Mutating a nanobody against a DUF4145 domain-containing protein

A helical glutamate, with a glutamine on one side and a tryptophan on the other, marks the site on our target, a DUF4145 domain-containing protein from Monodopsidaceae. The binder is a nanobody of 114 residues. Computation, not measurement, supplies every structure here and every verdict on whether binding rises, falls or holds.

The target sequence, possibly one domain of the protein, is: MVKLGAAIAAIFKFLTSPTYAKNDYELAIKTSKDLEHLLEQEWGADGKGLHEKITWVQHSDSPLPDDLMRRMRFLATIRNKLIHDITYTRIEDRARFIETFERSKRELHAILVKRGKKPGPDCAIM

The starting nanobody is: QVQLVESGGGLVQAEGSLRLSCLVSGDVSFNNAMGWYRQAPGKQREFVARITRSGILNYADSVRGRFTISKDNSKKTLYLQMGSLQPEDTAVYYCRLSYRGAYWGQGTQVTVSS

Predicted complex (target, then binder):
Amino acid sequence: MVKLGAAIAAIFKFLTSPTYAKNDYELAIKTSKDLEHLLEQEWGADGKGLHEKITWVQHSDSPLPDDLMRRMRFLATIRNKLIHDITYTRIEDRARFIETFERSKRELHAILVKRGKKPGPDCAIM
Amino acid sequence: QVQLVESGGGLVQAEGSLRLSCLVSGDVSFNNAMGWYRQAPGKQREFVARITRSGILNYADSVRGRFTISKDNSKKTLYLQMGSLQPEDTAVYYCRLSYRGAYWGQGTQVTVSS
Repeated sequence: MVKLGAAIAAIFKFLTSPTYAKNDYELAIKTSKDLEHLLEQEWGADGKGLHEKITWVQHSDSPLPDDLMRRMRFLATIRNKLIHDITYTRIEDRARFIETFERSKRELHAILVKRGKKPGPDCAIM
Repeated sequence: QVQLVESGGGLVQAEGSLRLSCLVSGDVSFNNAMGWYRQAPGKQREFVARITRSGILNYADSVRGRFTISKDNSKKTLYLQMGSLQPEDTAVYYCRLSYRGAYWGQGTQVTVSS
């Protein structure tokens, strides 16, 4: 049986490596997929894309902080522009994009660690 | 090719207990988040309980303290132990697996008589 702290760490290690792709399309797609995977697997989110999964969590029993949702929607919007807007072919501020993604990951991780420490039926080791 | 099969539903008197099972078949890692939802007649499907990928347990407020979710990785089976059942728990119960979207079972009927 795996300890909860180690299991939380493992799911975050499953995500995108700190060495980020130089191609902006690849970067945007992989980071959105990582956030989608987290929301799907830890919050039970449904939806076809990152915006939809954020909205699902927003209306759930365990909504995320507004600033965190806003940051993740910023990432989703950039990914969608790269895919759907013929005139949008690169990320204007790549460093800000990466920092926003890493900050979002850290905050999601912190939320899960806090939830894993709660006693009672919402926090159990399997 | 992933399939979920629920079992263990039935008719039970109020204050009774049931244990639901959900067998997962197909080529899928059993580490994925799984849970139970239910739908009573004329109502929207609602969340009941979840085991997240990291192993955190979540429960709807209406079942907290009465229901226990668990899983057996060796049997690829998710369980819902339901105690202190009330007529309001009457619903079709669905198993859900989060694997590149949602997979749902066909449901098992739970009916709680007064």

Numbering runs sequentially along each chain, without an antibody scheme. The glutamate is the target's Glu42, and the nanobody's CDR2 loop lies against it and the neighbouring helical residues. Each mutant is made from the running best and compared with it.

Problem. What does Val28→Ile do in the nanobody's CDR1?

Solution. Predicted binding is about the same. Neither side chain keeps a steady hold on the target, so the extra carbon presumably has nothing to contribute. The starting design remains the running best.

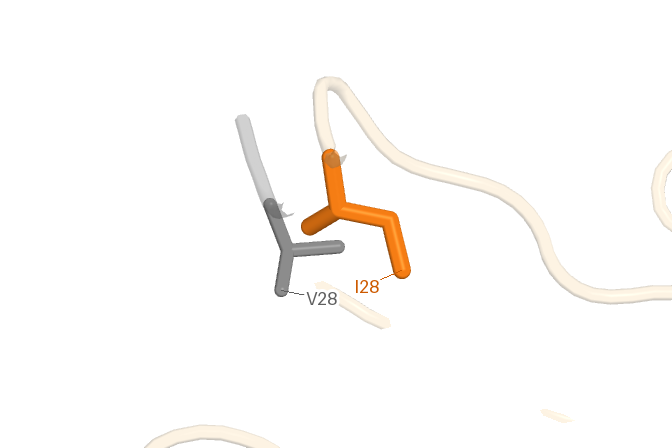
Val28→Ile, with the old side chain gray and the new one orange; target residues, blue in these close-ups, are too distant to appear here. Here and below, any dashes link polar atoms that lie close in one sampled model; the description keeps to bonds found in a majority of the models.

Problem. How does Thr52→Ser, in CDR2, fare?

Solution. The mutant is a far poorer predicted binder. Thr52 hydrogen-bonds to the target's Glu42 and rests against it, whereas the serine mutant finds no reliable binding position. Serine keeps the hydroxyl, so the missing methyl may be what supplies packing and aims that bond.

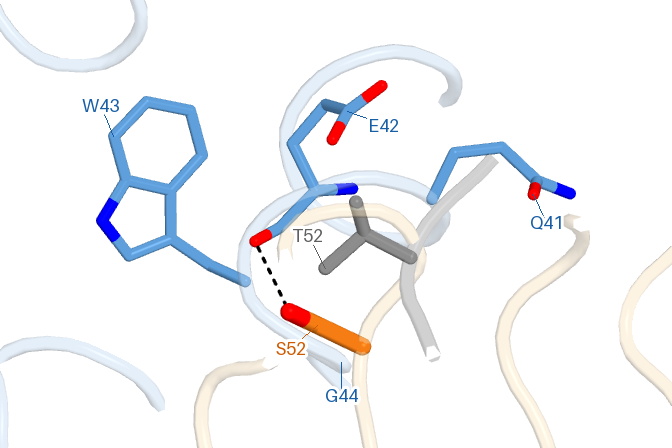
Thr52→Ser beside the target's Gln41, Glu42, Trp43 and Gly44.

Problem. What follows from Ser54→Ile in the same loop?

Solution. The modelled interface deteriorates sharply. Ser54 lies against the target's Ala7 and Ile8 and hydrogen-bonds to Glu42 through both backbone and side chain. With isoleucine, no convincing complex emerges. It has no hydroxyl and probably needs more room than this spot offers. We keep serine.

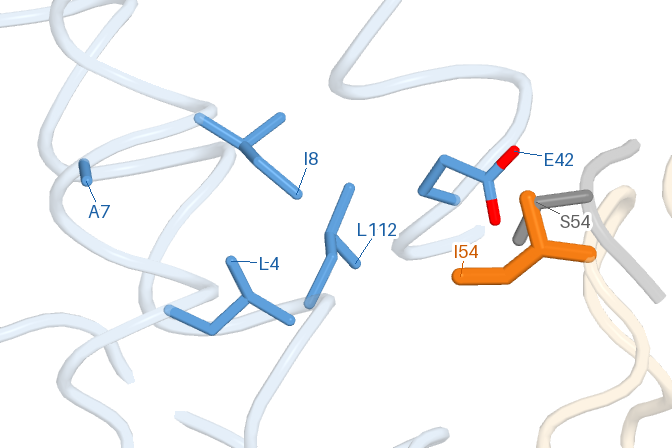
Ser54→Ile with the target's Ala7, Ile8 and Glu42.

Problem. And what of Ser54→Lys?

Solution. It is far inferior by the score. A positive charge might seem a natural partner for the target's Glu42, but serine's close hydrogen bonds give way to an uncertain placement of the whole nanobody. Lysine is probably too long to use the same space.

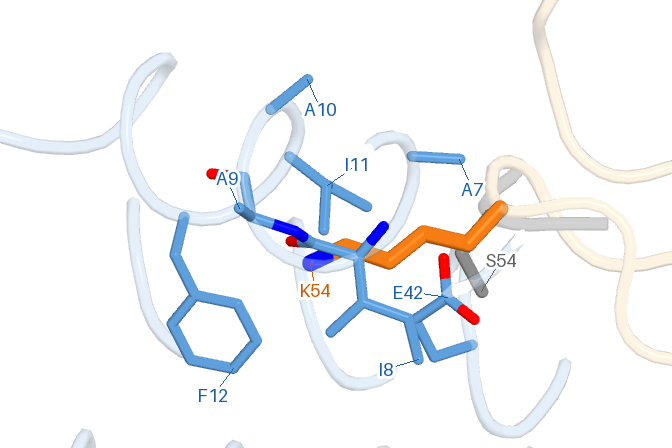
Ser54→Lys, laid onto the earlier pose, near the target's Ala7, Ile8, Ile11 and Glu42.

Problem. What happens with Asn32→Lys in CDR1?

Solution. This mutation is predicted to diminish binding greatly. Asn32 only grazes the target's Gln41, yet the lysine mutant has no dependable pose. So faint a contact does not explain the loss, and asparagine stays.

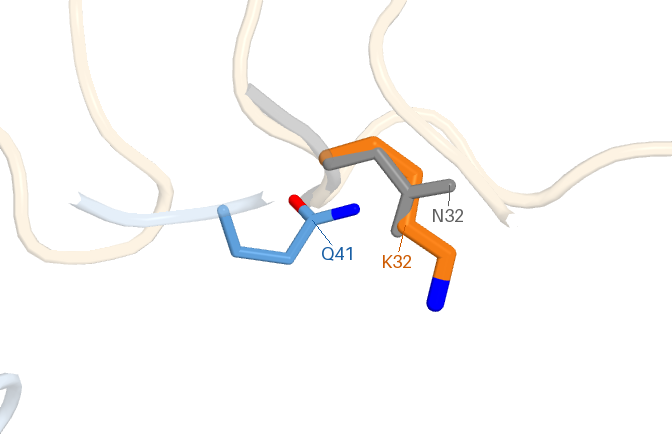
Asn32→Lys, laid onto the earlier pose, beside the target's Gln41.

Problem. How does CDR2 respond to Gly55→Val?

Solution. We get a much poorer predicted binder. Gly55 just brushes the target's Leu4, and with valine the nanobody cannot be placed with confidence. Glycine permits backbone angles that a branched residue resists, so it may be shaping the loop for its neighbours. The running best is unchanged.

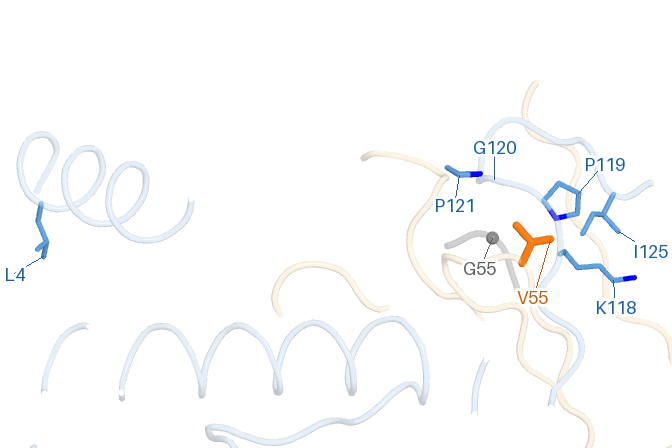
Gly55→Val near the target's Leu4, Pro119, Gly120 and Pro121.

Problem. What does Arg53→Tyr bring to CDR2?

Solution. The modelled interface improves. Tyrosine, like arginine, lies against the target's Ile11 and Gln41 and keeps a backbone-to-backbone hydrogen bond with Gln41. An uncharged ring plausibly suits the greasy isoleucine better. The pose also shifts: the nanobody's Asn32 now hydrogen-bonds to Gln41, and its Arg50 meets the target's Trp43 and forms a salt bridge with Asp61, while its Arg64 leaves the target's Pro121. This mutant becomes the running best.

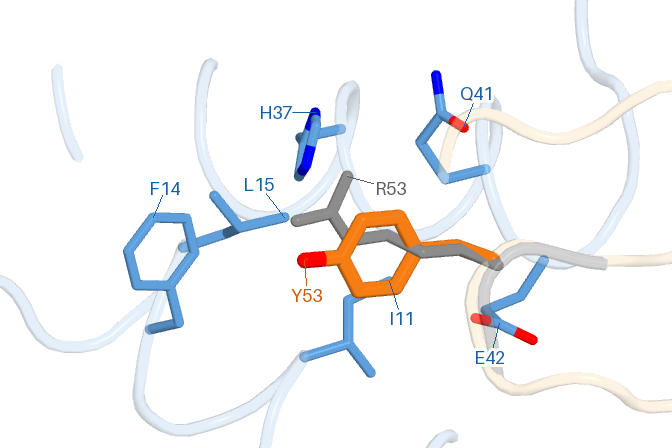
Arg53→Tyr among the target's Ile11, Phe14, His37 and Gln41.

Problem. With Tyr53 next door, how does Ser54→Lys behave?

Solution. Predicted binding again falls steeply. Serine still makes both hydrogen bonds to the target's Glu42, and lysine again leaves the complex poorly defined. The new neighbour apparently creates no room for it.

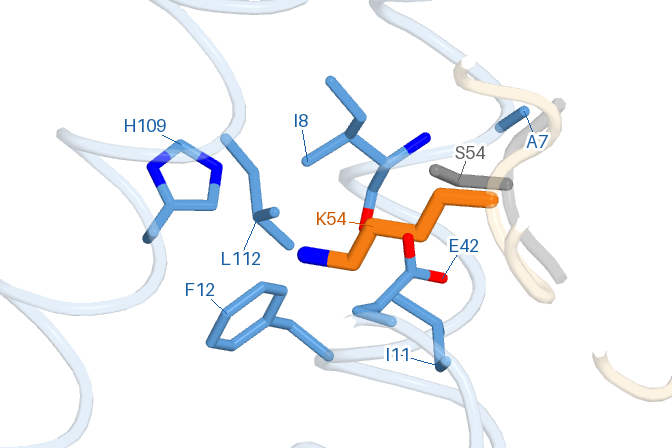
Ser54→Lys, laid onto the Tyr53 design's pose, near the target's Ile8, Glu42 and Leu112.

Problem. What is the effect of Ser54→Tyr?

Solution. By the score, this mutant is greatly inferior. The ring reaches the target's Ile8, Leu38, Glu42 and Leu112, and the backbone bond to Glu42 survives, but the side-chain bond is gone. As the pose shifts, the nanobody's Tyr53 gains a backbone bond to Glu42 but loses Ile11, and its Arg50 loses the salt bridge. The bulk seems to pry the loop from its seat.

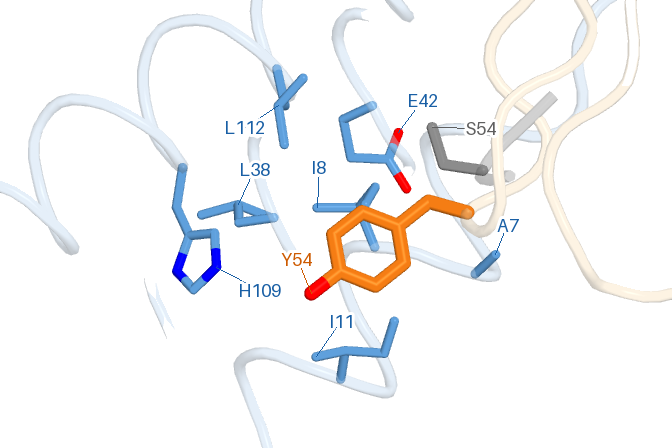
Ser54→Tyr with the target's Ile8, Leu38, Glu42 and Leu112.

Problem. Turning to CDR3, what does Ser98→Glu do?

Solution. A severe deterioration of the modelled interface follows. Ser98 makes a backbone hydrogen bond to the target's Gln41, whereas glutamate lies against Trp43 in a different pose altogether. A longer, negative side chain may be unwelcome near the target's acidic Glu40, Glu42 and Asp46. Serine is retained.

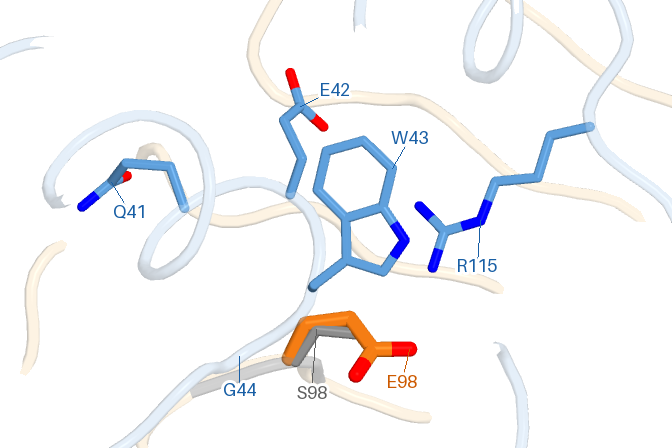
Ser98→Glu, with the old binder laid onto the new pose, near the target's Gln41, Trp43 and Arg115.

Problem. How does Arg96→Val, also in CDR3, compare?

Solution. It is predicted to diminish binding heavily. In the running best, Arg96 hydrogen-bonds to the backbone of the target's Gly44, and the valine mutant settles into no trustworthy arrangement. Valine has neither the reach nor the donor groups for that bond, which likely accounts for the loss.

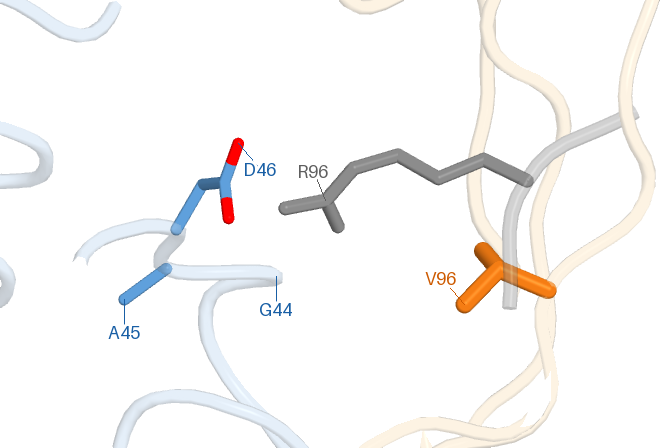
Arg96→Val beside the target's Gly44, Ala45 and Asp46.

Problem. Back in CDR2, what comes of Ser54→Thr?

Solution. It too is a far poorer predicted binder. Threonine keeps both hydrogen bonds to the target's Glu42 and even adds packing against it and Ile11. However, the nanobody's Ile56 loses the target's Ile8, and its Arg50 loses Asp61. Every replacement tried here is larger than serine, which suggests that even one methyl crowds the fit. A hydroxyl alone is not enough.

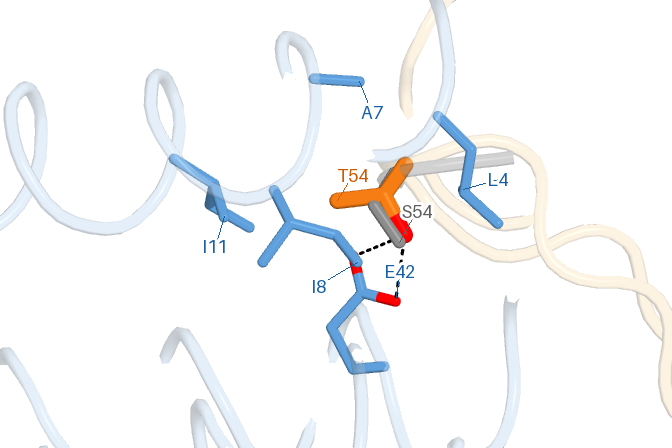
Ser54→Thr with the target's Ala7, Ile8, Ile11 and Glu42.

Problem. What does Tyr59→Ile change at the end of CDR2?

Solution. The two designs are roughly level by the score. Although Tyr59 touches the target's Pro121 in the starting design, it has no lasting contact in the running best, and neither does isoleucine. The position appears peripheral, and tyrosine stays.

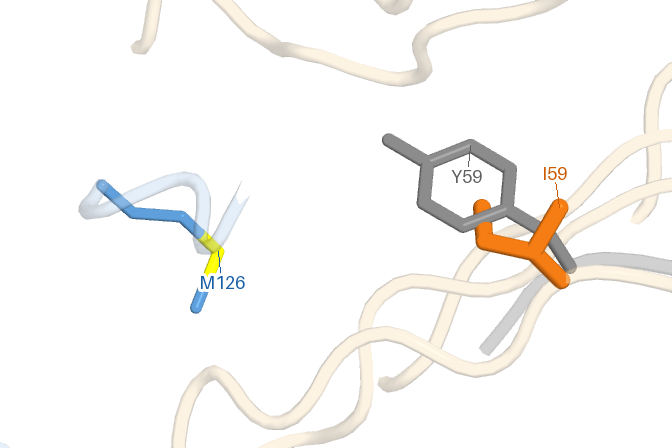
Tyr59→Ile near the target's Met126.

Problem. What is the result of Asn32→His in CDR1?

Solution. This mutation is predicted to boost binding. Asparagine hydrogen-bonds to the target's Gln41 and leans on it, while histidine makes no steady contact. The nanobody's Ala33 also loses its hold on Gln41, and its Ser54 leaves Ile8. In exchange, its Arg50 bonds to the backbone of the target's Trp43, its Ser98 bonds to that of Gly44, and its Arg96 meets Trp56. The benefit seems indirect, a resettling that lysine does not achieve in the starting design. His32 joins Tyr53 in the running best.

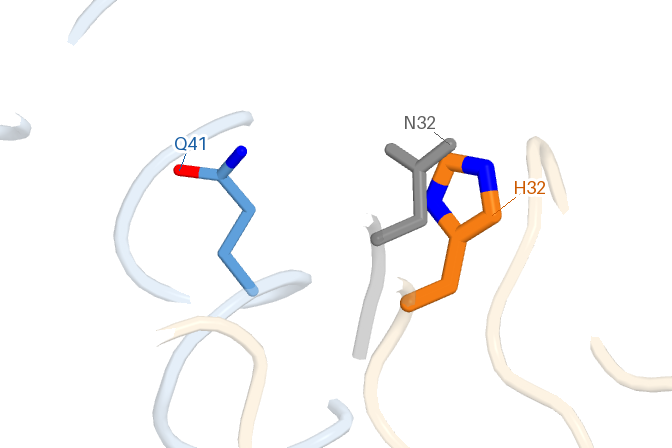
Asn32→His beside the target's Gln41.

Problem. On this background, how does Ser98→Gly fare in CDR3?

Solution. The mutant is inferior by the score. Ser98 now sits against the target's Gly44 and hydrogen-bonds to its backbone, whereas glycine merely skims Glu40. Taken with the glutamate result, this suggests that a small polar side chain suits the position, so serine remains.

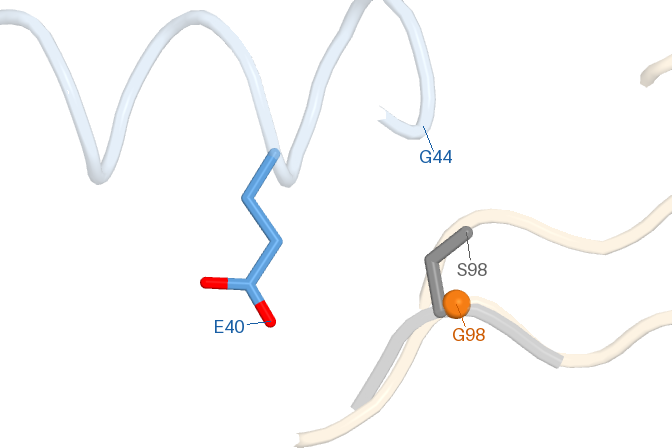
Ser98→Gly near the target's Glu40 and Gly44.

Problem. What happens with Leu57→Gly in CDR2?

Solution. The modelled interface deteriorates markedly. Leu57 rests on the target's Cys123, and the glycine mutant yields no credible pose. Removing the side chain probably costs both a hydrophobic contact and some stiffness in the loop. Leucine is kept.

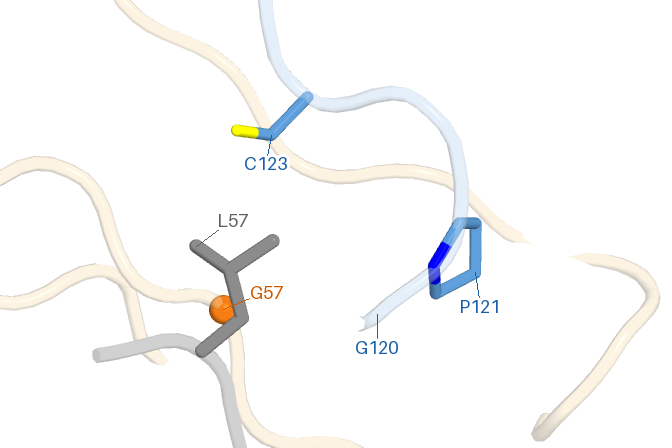
Leu57→Gly, laid onto the earlier pose, near the target's Gly120, Pro121 and Cys123.

Problem. What does Ala33→Ile do in CDR1?

Solution. It gives a poorer predicted binder. Alanine only skirts the target's Glu40, Gln41 and Gly44, while isoleucine presses on Gln41 and Glu42 and makes a backbone bond to Gln41. The nanobody's His32 also engages Gln41, and its Ser54 regains Ile8. But its Arg50 loses the target's Trp43, and its Arg96 loses Trp56. This roughly reverses the exchange seen with Asn32→His, suggesting that the tryptophan contacts are worth more. Alanine stays.

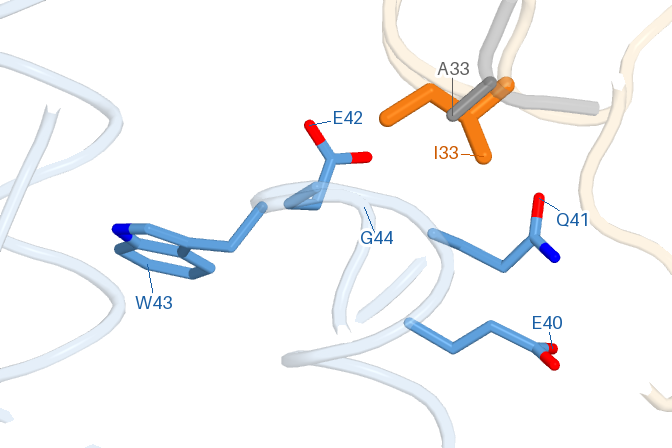
Ala33→Ile with the target's Glu40, Gln41, Glu42 and Trp43.

The overall best carries Asn32→His + Arg53→Tyr. It is a far better predicted binder than the starting design, and its interface is modelled with confidence.

Its sequence is: QVQLVESGGGLVQAEGSLRLSCLVSGDVSFNHAMGWYRQAPGKQREFVARITYSGILNYADSVRGRFTISKDNSKKTLYLQMGSLQPEDTAVYYCRLSYRGAYWGQGTQVTVSS

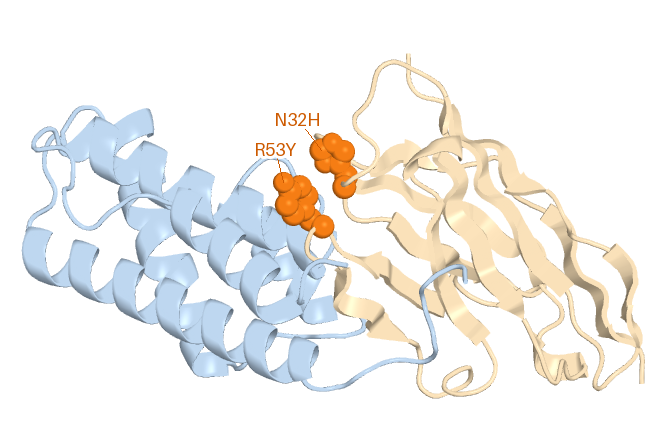
The final complex, target pale blue and nanobody pale orange, with His32 and Tyr53 as orange spheres.

What, then, does this target want? The predictions favor a closely fitted CDR2, with threonine at 52 and serine at 54 hydrogen-bonding to the target's Glu42, an aromatic ring at 53 against Ile11 and Gln41, and glycine at 55. Hydrophobic side chains follow, the nanobody's Ile56 covering the target's Ile8, Leu112 and Arg115, and its Leu57 covering Cys123.

Beyond that patch, the predictions favor long hydrogen-bond donors, with the nanobody's Arg50 reaching the target's Trp43 and Asp61, and its Arg96 reaching Gly44 and Trp56. A serine at 98 bonds to Gly44, and the CDR3 backbone at 100 and 101 holds the target's Glu40. In CDR1, histidine at 32 and alanine at 33 seem to let those contacts form.

They argue against anything larger than serine at nanobody position 54, branched side chains at 33 and 55, lysine at 32, glutamate at 98, and trimming 52, 57, 96 or 98. Positions 28 and 59 tolerate isoleucine without predicted gain. A mutation that adds contacts of its own can still cost more elsewhere in the modelled interface.